Editing a minibinder against a HAD family phosphatase

The target is a HAD family phosphatase from an Armatimonadota bacterium.

Target sequence: MGEARSIEVLVSDVGQVLLPFDTSRVWERLLGATSLPEAEFRALLHELYHALDIDRRAEVGREFHAELVRRGGLRLRFEEFAWAWSDMFWEDAETIALIAGAPVRQRWLLSNTNALHWEFILRRFPHVVARFDGWIASHECGRCKPDPEIFRLVMRRTGLPPEAHLFIDDLAENVAAARALGMDGIVHTDAAALAEELARRGLAPG

Starting binder sequence: MENVLERLKRIYRAAQEAPADDGEALVRFLWELAILRNLYANPAFSELLSPEEREEFERLWAEAVELALEKYEEVQARAR

Co-folded model of the target and the binder:
């Protein structure tokens, strides 16, 4: 019989956990600034997002914008585009308070994201990010959840075994990947459910 | 070249000296502290510090964040 292992680390997703978002705000702004018909612009953006591998490349934001201008007729300068592409997040104050207040030794962010969104988040929500010991972002490391290697990178940074980690993400696939490596996991839905899951583990904020 | 502990001390001093009503400065300090913490979390940077210096970093960083968050929250409360 193995010894019980207490949770020492929370690892939290950002989008749709700490920072809910609404992509319709992005589409409204971009479609208002393109010379292409809507269907063609949507298809182009989807094509470029995947072809440029936006979520796994740190230095792609200007290239992404330049292609949208060149091929998409986008009438935004880079700084305008960066804002229009990114300003879709808000704080879930209750969820943030639960995760930031839990009695653990370390708190980490683990995000599938892109360089433009992450820079915006750091500048707009530094008071949220500053509550964490660090982050692993897919565009910086070249790996996305649910790839097991991104979870192994987190564990290398925390210096603790998988069993010491509780991973919180809104996507069941990502939580399943963390569990397969031996972490505990919560599939996040809302603050009330999260409060119950944390309390069950003895991690309710004091 | 300035190491992460020296950077932290400089940021903390600036945060202590900043006017309590300067919300833009407080956002900038929180941003700098978040970046610095993430840099410190990389062994390439933290291993340049002695064990004693790492303990000092941990203590001072927590103090700096607490100070900046308290001032930030006071500014937000006044802006209501």
């Amino acid at each position: 019989m193995g010894e019980a292992r207490s949770i020492e680390v929370l690892v939290s997703d950002v989008g749709q956990v700490l920072l809910p978002f609404d992509t319709s705000r992005v589409w409204e702004r971009l479609l208002g600034a393109t010379s292409l018909p809507e269907a063609e612009f949507r298809a182009l953006l989807h094509e470029l997002y995947h072809a440029l591998d936006i979520d796994r490349r740190a230095e792609v934001g200007r290239e992404f914008h330049a292609e949208l201008v060149r091929r998409g007729g986008l009438r935004l300068r880079f700084e305008e585009f960066a804002w229009a592409w990114s300003d879709m997040f808000w704080e879930d104050a209750e969820t943030i308070a639960l995760i930031a207040g839990a009695p653990v030794r370390q708190r980490w962010l683990l995000s599938n994201t892109n360089a433009l969104h992450w820079e915006f988040i750091l500048r707009r929500f530094p008071h949220v990010v500053a509550r964490f010991d660090g982050w692993i972002a897919s565009h910086e490391c070249g790996r996305c959840k649910p790839d097991p290697e991104i979870f192994r990178l987190v564990m290398r940074r925390t210096g603790l075994p998988p069993e010491a980690h509780l991973f919180i993400d809104d996507l069941a696939e990502n939580v399943a990947a963390a569990r397969a490596l031996g972490m505990d996991g919560i599939v996040h839905t809302d603050a009330a459910a999260l409060a119950e899951e944390l309390a069950r583990r003895g991690l309710a904020p004091g | 070249m300035e190491n992460v502990l020296e950077r932290l001390k400089r940021i903390y001093r600036a945060a202590q000296e900043a006017p309590a009503d300067d919300g833009e400065a407080l956002v900038r300090f929180l941003w700098e502290l978040a970046i610095l913490r993430n840099l410190y979390a990389n062994p390439a940077f933290s291993e340049l510090l002695s064990p004693e210096e790492r303990e000092e970093f941990e203590r001072l960083w927590a103090e700096a964040v607490e100070l900046a968050l308290e001032k930030y929250e006071e500014v937000q409360a006044r802006a209501r």

All structures and outcomes here are computed rather than measured, with each effect judged by how a predicted interface scores.

Q: In round 1, what does Trp31Ile + Ala41Gln + Tyr72Phe do to the starting binder?

A: The score is essentially unchanged. On binder helix 2, Ile31 covers the target's Leu122, Arg123 and Pro126 as tryptophan does, while Gln41 stays against target Trp108 and adds a hydrogen bond to the Asp133 backbone. On helix 4, Phe72 still meets target His127. Binder Ala34 and Trp61 lose their packing, so gains and losses may cancel. The starting design remains the incumbent, the best so far.

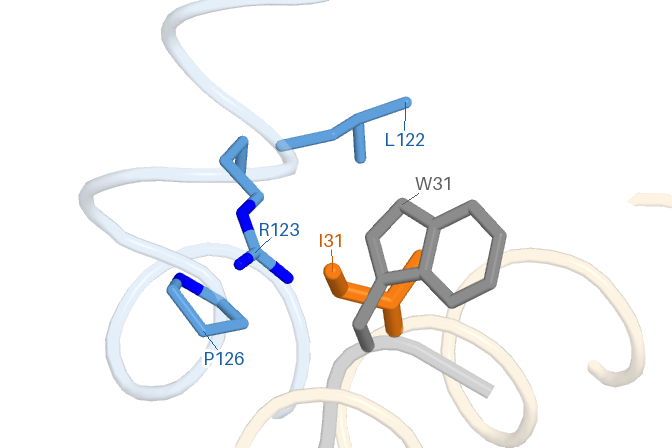
Trp31Ile beside target Leu122, Arg123 and Pro126, with the old side chain gray, the new one orange and target residues blue. The close-ups each come from a single predicted structure, whose polar contacts are dashed; some don't hold up in repeat predictions, and the text doesn't count them.

Q: How does Leu30Lys + Tyr72Leu fare in round 2?

A: It scores far below the incumbent, with no reliable placement on the target. Both original residues touch target His127, and Leu30 also meets Pro126. A charged lysine and a shorter, nonaromatic leucine may suit these rings poorly.

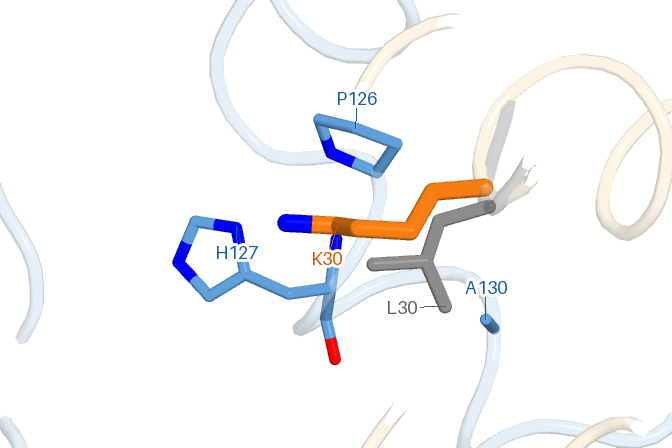
Leu30Lys, overlaid on the earlier pose, near target Pro126, His127 and Ala130.

Q: What follows from Ala41Ile + Trp61Leu + Leu69Ala in round 3?

A: A large predicted loss, and the binding mode becomes uncertain. The original residues lie against target Trp108, Ala130 and His127, respectively. Shrinking two helix 4 side chains plausibly removes support, though the branched Ile41 could also contribute.

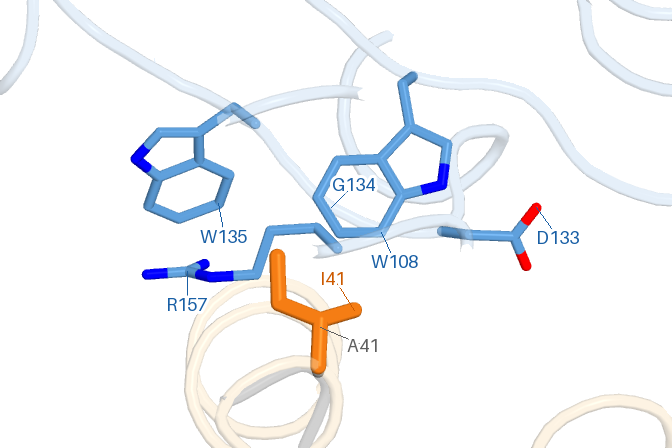
Ala41Ile, superimposed on the earlier pose, with target Trp108, Asp133, Gly134, Trp135 and Arg157.

Q: Round 4 tries Asn38Leu + Pro43Asn. What happens?

A: Predicted affinity is much lower, and no dependable complex emerges. Binder Asn38 lies against target Trp135 and hydrogen-bonds to its backbone, which a leucine side chain cannot do. Pro43, on helix 3, only grazes target Arg157, making Asn38 the likelier source of the loss.

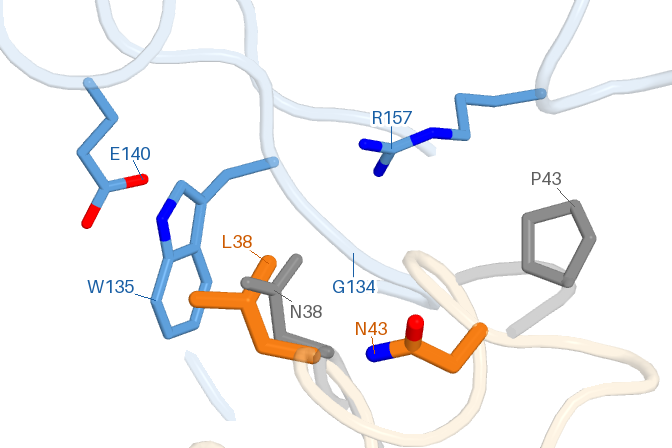
Asn38Leu + Pro43Asn, overlaid on the earlier pose, near target Gly134, Trp135, Glu140 and Arg157.

Q: Where does Leu30Phe + Asn38Tyr stand in round 5?

A: It is far inferior by the score and has no convincing pose. Both helix 2 residues grow into rings. Tyrosine can form hydrogen bonds, but probably reaches too far to reproduce the one to the target's Trp135 backbone.

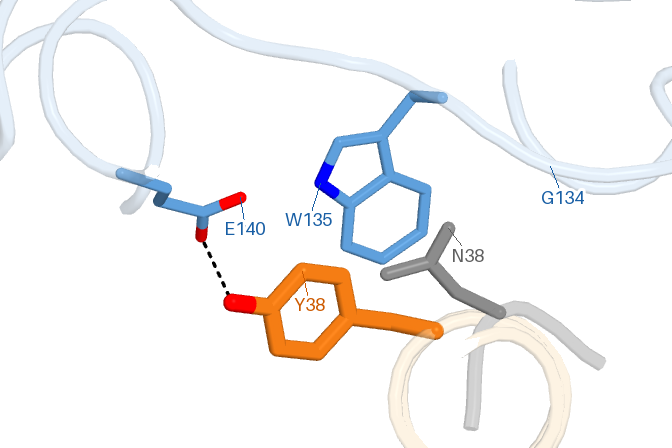
Asn38Tyr with target Gly134, Trp135 and Glu140.

Q: What is the effect of Arg37Glu + Asn38Gly in round 6?

A: The predicted loss is large, with no settled docking. Binder Arg37 forms a salt bridge with target Asp133 and a hydrogen bond to its backbone. Glutamate would likely repel that aspartate, while glycine removes the side chain that holds target Trp135.

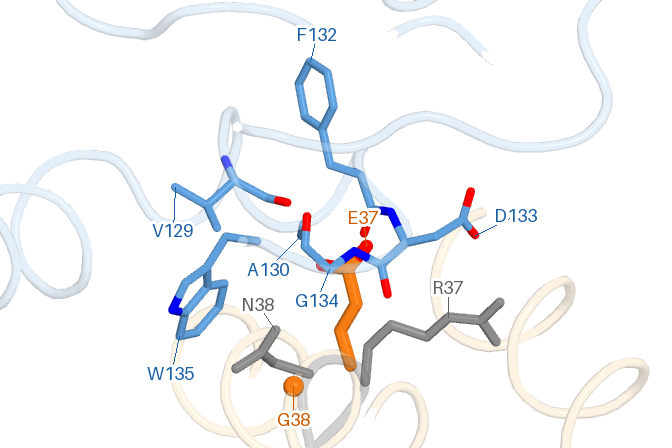
Arg37Glu + Asn38Gly, placed on the earlier pose, with target Val129, Ala130, Phe132, Asp133, Gly134 and Trp135.

Q: How does round 7, Ala34Thr + Tyr72Leu, compare?

A: It scores well below the incumbent, by a large margin. Thr34 keeps alanine's contacts with target Val129 and Ala130, but Leu72 loses hold of target His127, and binder Trp61 leaves Ala130. Helix 4 seems to loosen, through either the lost ring or the extra bulk at 34.

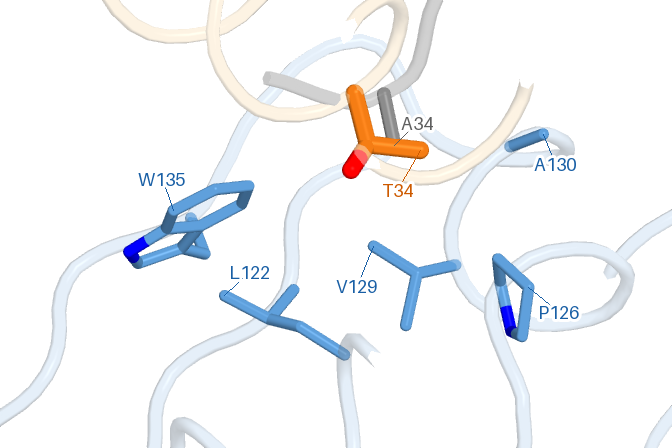
Ala34Thr among target Leu122, Pro126, Val129, Ala130 and Trp135.

Q: What does Leu30Met + Arg37Tyr bring in round 8?

A: Much lower predicted affinity, without a trustworthy pose. Methionine keeps position 30 hydrophobic, but tyrosine cannot form a salt bridge with target Asp133. The missing charge is the more plausible cause.

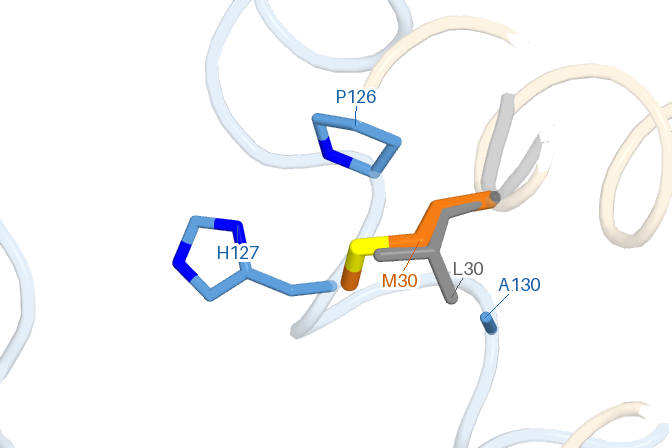
Leu30Met, superimposed on the earlier pose, beside target Pro126, His127 and Ala130.

Q: Round 9 makes Leu30Phe + Ala34Val. How does it score?

A: Below the incumbent. Phe30 keeps target Pro126 and His127 and also reaches Ala130, while Val34 retains Val129 and Ala130. However, binder Val27 and Trp31 both come off Pro126, suggesting that the added bulk props helix 2 away.

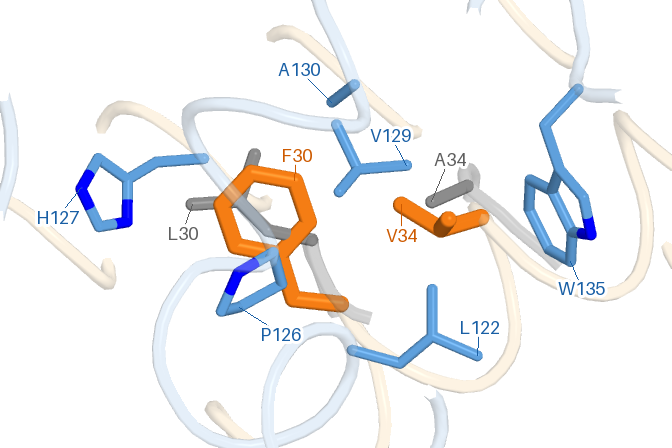
Leu30Phe + Ala34Val with target Leu122, Pro126, His127, Val129, Ala130 and Trp135.

Q: What comes of Ile35Asp + Trp61Ile in round 10?

A: The variant is far inferior by the score, and its position on the target is unresolved. Aspartate puts a charge where Ile35 rests on target Trp135, and Ile61 may be too short to reach target Ala130. Either could be costly.

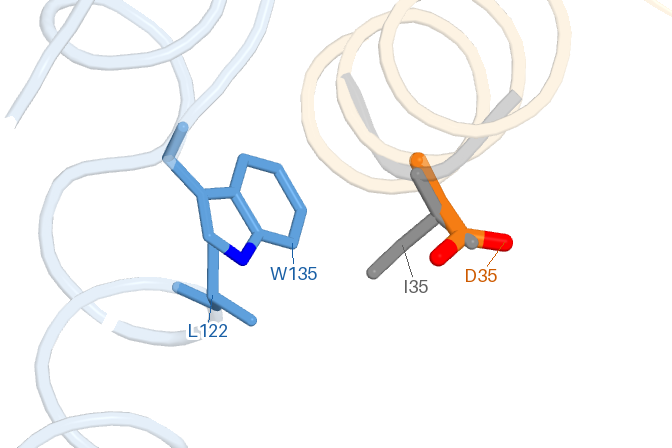
Ile35Asp near target Leu122 and Trp135.

Q: What does Trp31Tyr + Asn42Asp do in round 11?

A: It gives a large predicted gain. Tyr31 preserves the packing on target Leu122, Arg123 and Pro126 and adds a hydrogen bond to Glu119. In a binder loop, Asp42 brushes target Arg157, where asparagine has no lasting contact. The new bond and the opposite charges may both help. This design becomes the incumbent.

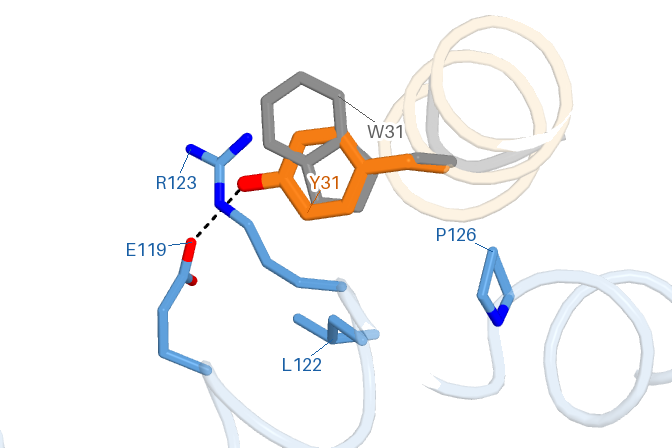
Trp31Tyr with target Glu119, Leu122, Arg123 and Pro126.

Q: How does Tyr31Ile + Asn38Ile + Leu69Tyr fare in round 12?

A: Predicted affinity is far lower, and no reliable pose remains. The isoleucines cannot make the side-chain hydrogen bonds to target Glu119 and the Trp135 backbone, and Tyr69 brings more bulk beside target His127. Ile31 is tolerated in round 1, so the other edits are stronger suspects for the lost pose.

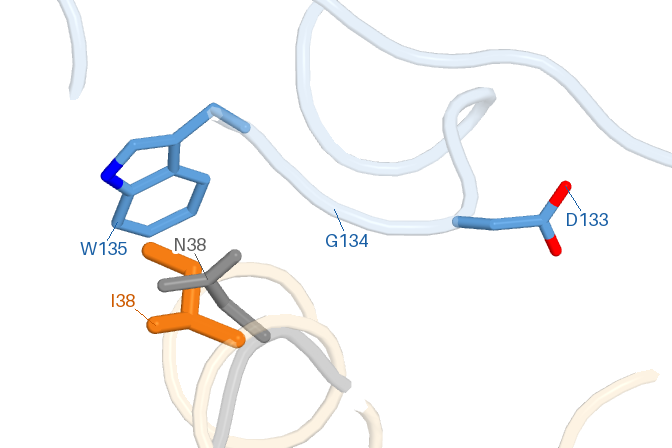
Asn38Ile, overlaid on the earlier pose, beside target Asp133, Gly134 and Trp135.

Q: Round 13 tests Arg37Lys + Tyr72His. What is the result?

A: A predicted loss. Lys37 keeps the salt bridge to target Asp133, and His72 still touches target His127, so the contacts do not explain the drop. Arginine's broader charged group or tyrosine's larger ring may simply fit better.

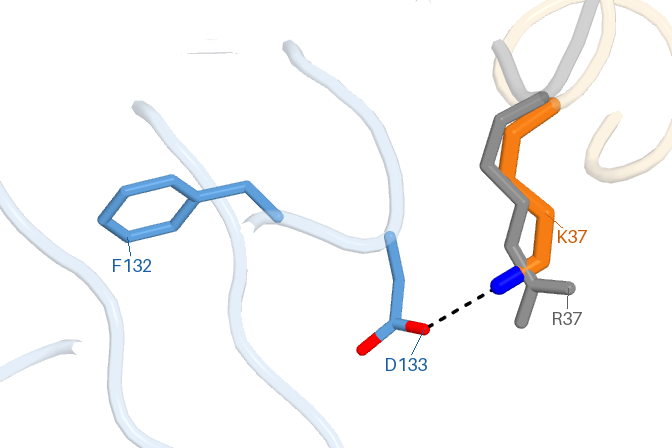
Arg37Lys next to target Phe132 and Asp133.

Q: Where does Ala34Phe + Ile35Trp land in round 14?

A: It scores far below the incumbent, with no credible docking. Ala34 sits against target Val129 and Ala130, and Ile35 against Trp135. Two large rings probably overfill this stretch of the interface.

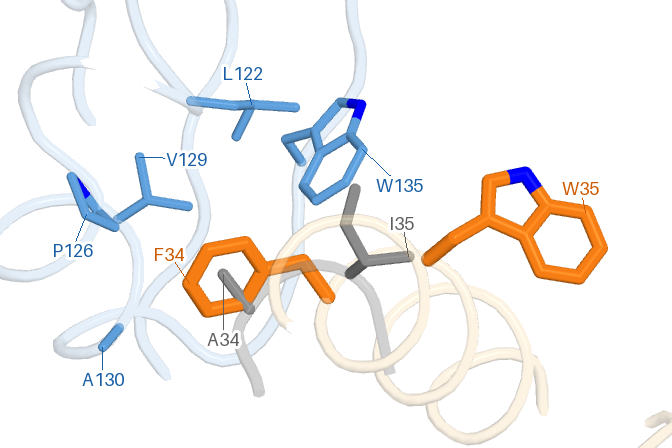
Ala34Phe + Ile35Trp among target Leu122, Pro126, Val129, Ala130 and Trp135.

Q: What happens with Val27Thr + Ile35Val + Ala68Val in round 15?

A: It is superior by the score. Thr27 keeps valine's contact with target Pro126, the shorter Val35 now only skims target Trp135, and position 68 on helix 4 has no persistent target contact before or after. These contacts leave the gain unexplained. All three edits pass into the new incumbent.

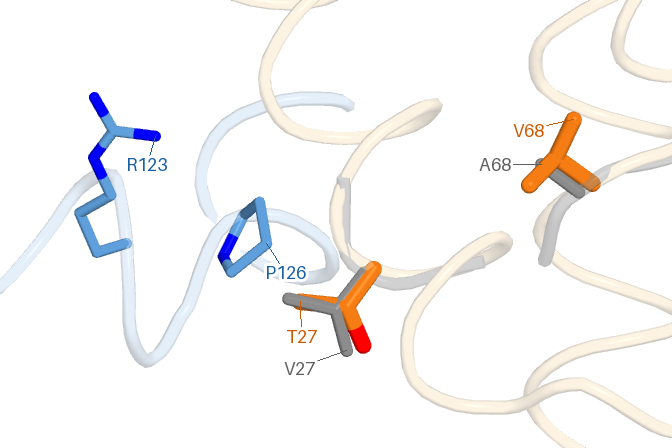
Val27Thr + Ala68Val, shown with target Arg123 and Pro126.

Q: How does Arg37Lys + Arg54Gln + Val65Ala compare in round 16?

A: Predicted affinity is lower. Lys37 again pairs with target Asp133, and position 54 stays clear of the target. Ala65 gives up valine's faint contact with target Ala130, and binder Trp61 loses that residue too. Weaker helix 4 packing may contribute, as may lysine, which also appears in the round 13 loss.

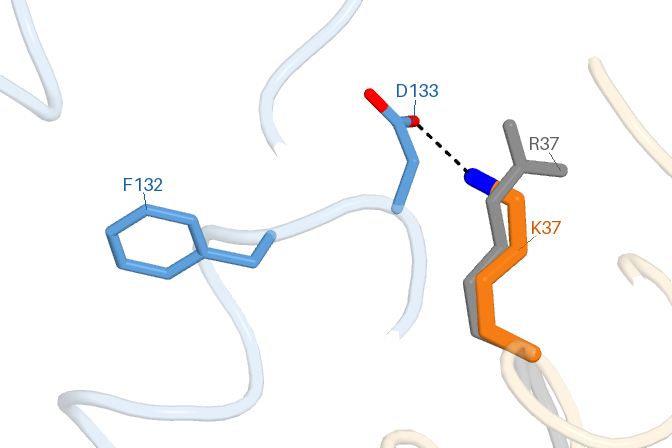
Arg37Lys beside target Phe132 and Asp133.

The round 15 design is the best overall, scoring far above the start with a confidently predicted interface. It carries Val27Thr + Trp31Tyr + Ile35Val + Asn42Asp + Ala68Val.

Final binder sequence: MENVLERLKRIYRAAQEAPADDGEALTRFLYELAVLRNLYADPAFSELLSPEEREEFERLWAEAVELVLEKYEEVQARAR

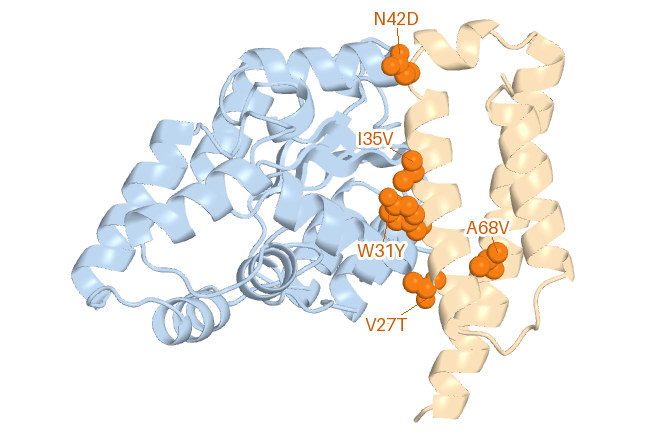
The final complex, with the target pale blue, the binder pale orange and side chains that differ from the start as orange spheres.

Because every round combines edits, preferences at single positions are inferences. On binder helix 2, the predictions favor Arg37 for its salt bridge to target Asp133, and Asn38 for its hydrogen bond to the Trp135 backbone. They favor Tyr31, which bonds to target Glu119 and packs against Leu122 and Arg123. Compact side chains complete this face: Thr27 and Leu30 at target Pro126, Ala34 at Val129 and Ala130, Val35 near Trp135, and Ala41 at Trp108. Asp42 may complement target Arg157.

On helix 4, they favor Trp61 against target Ala130, with Leu69 and Tyr72 against His127, to which Tyr72 also hydrogen-bonds in the final model. They disfavor replacing Arg37 or Asn38, enlarging Ala34, putting charge at 30 or 35, adding large rings there, and shrinking the helix 4 side chains that meet the target.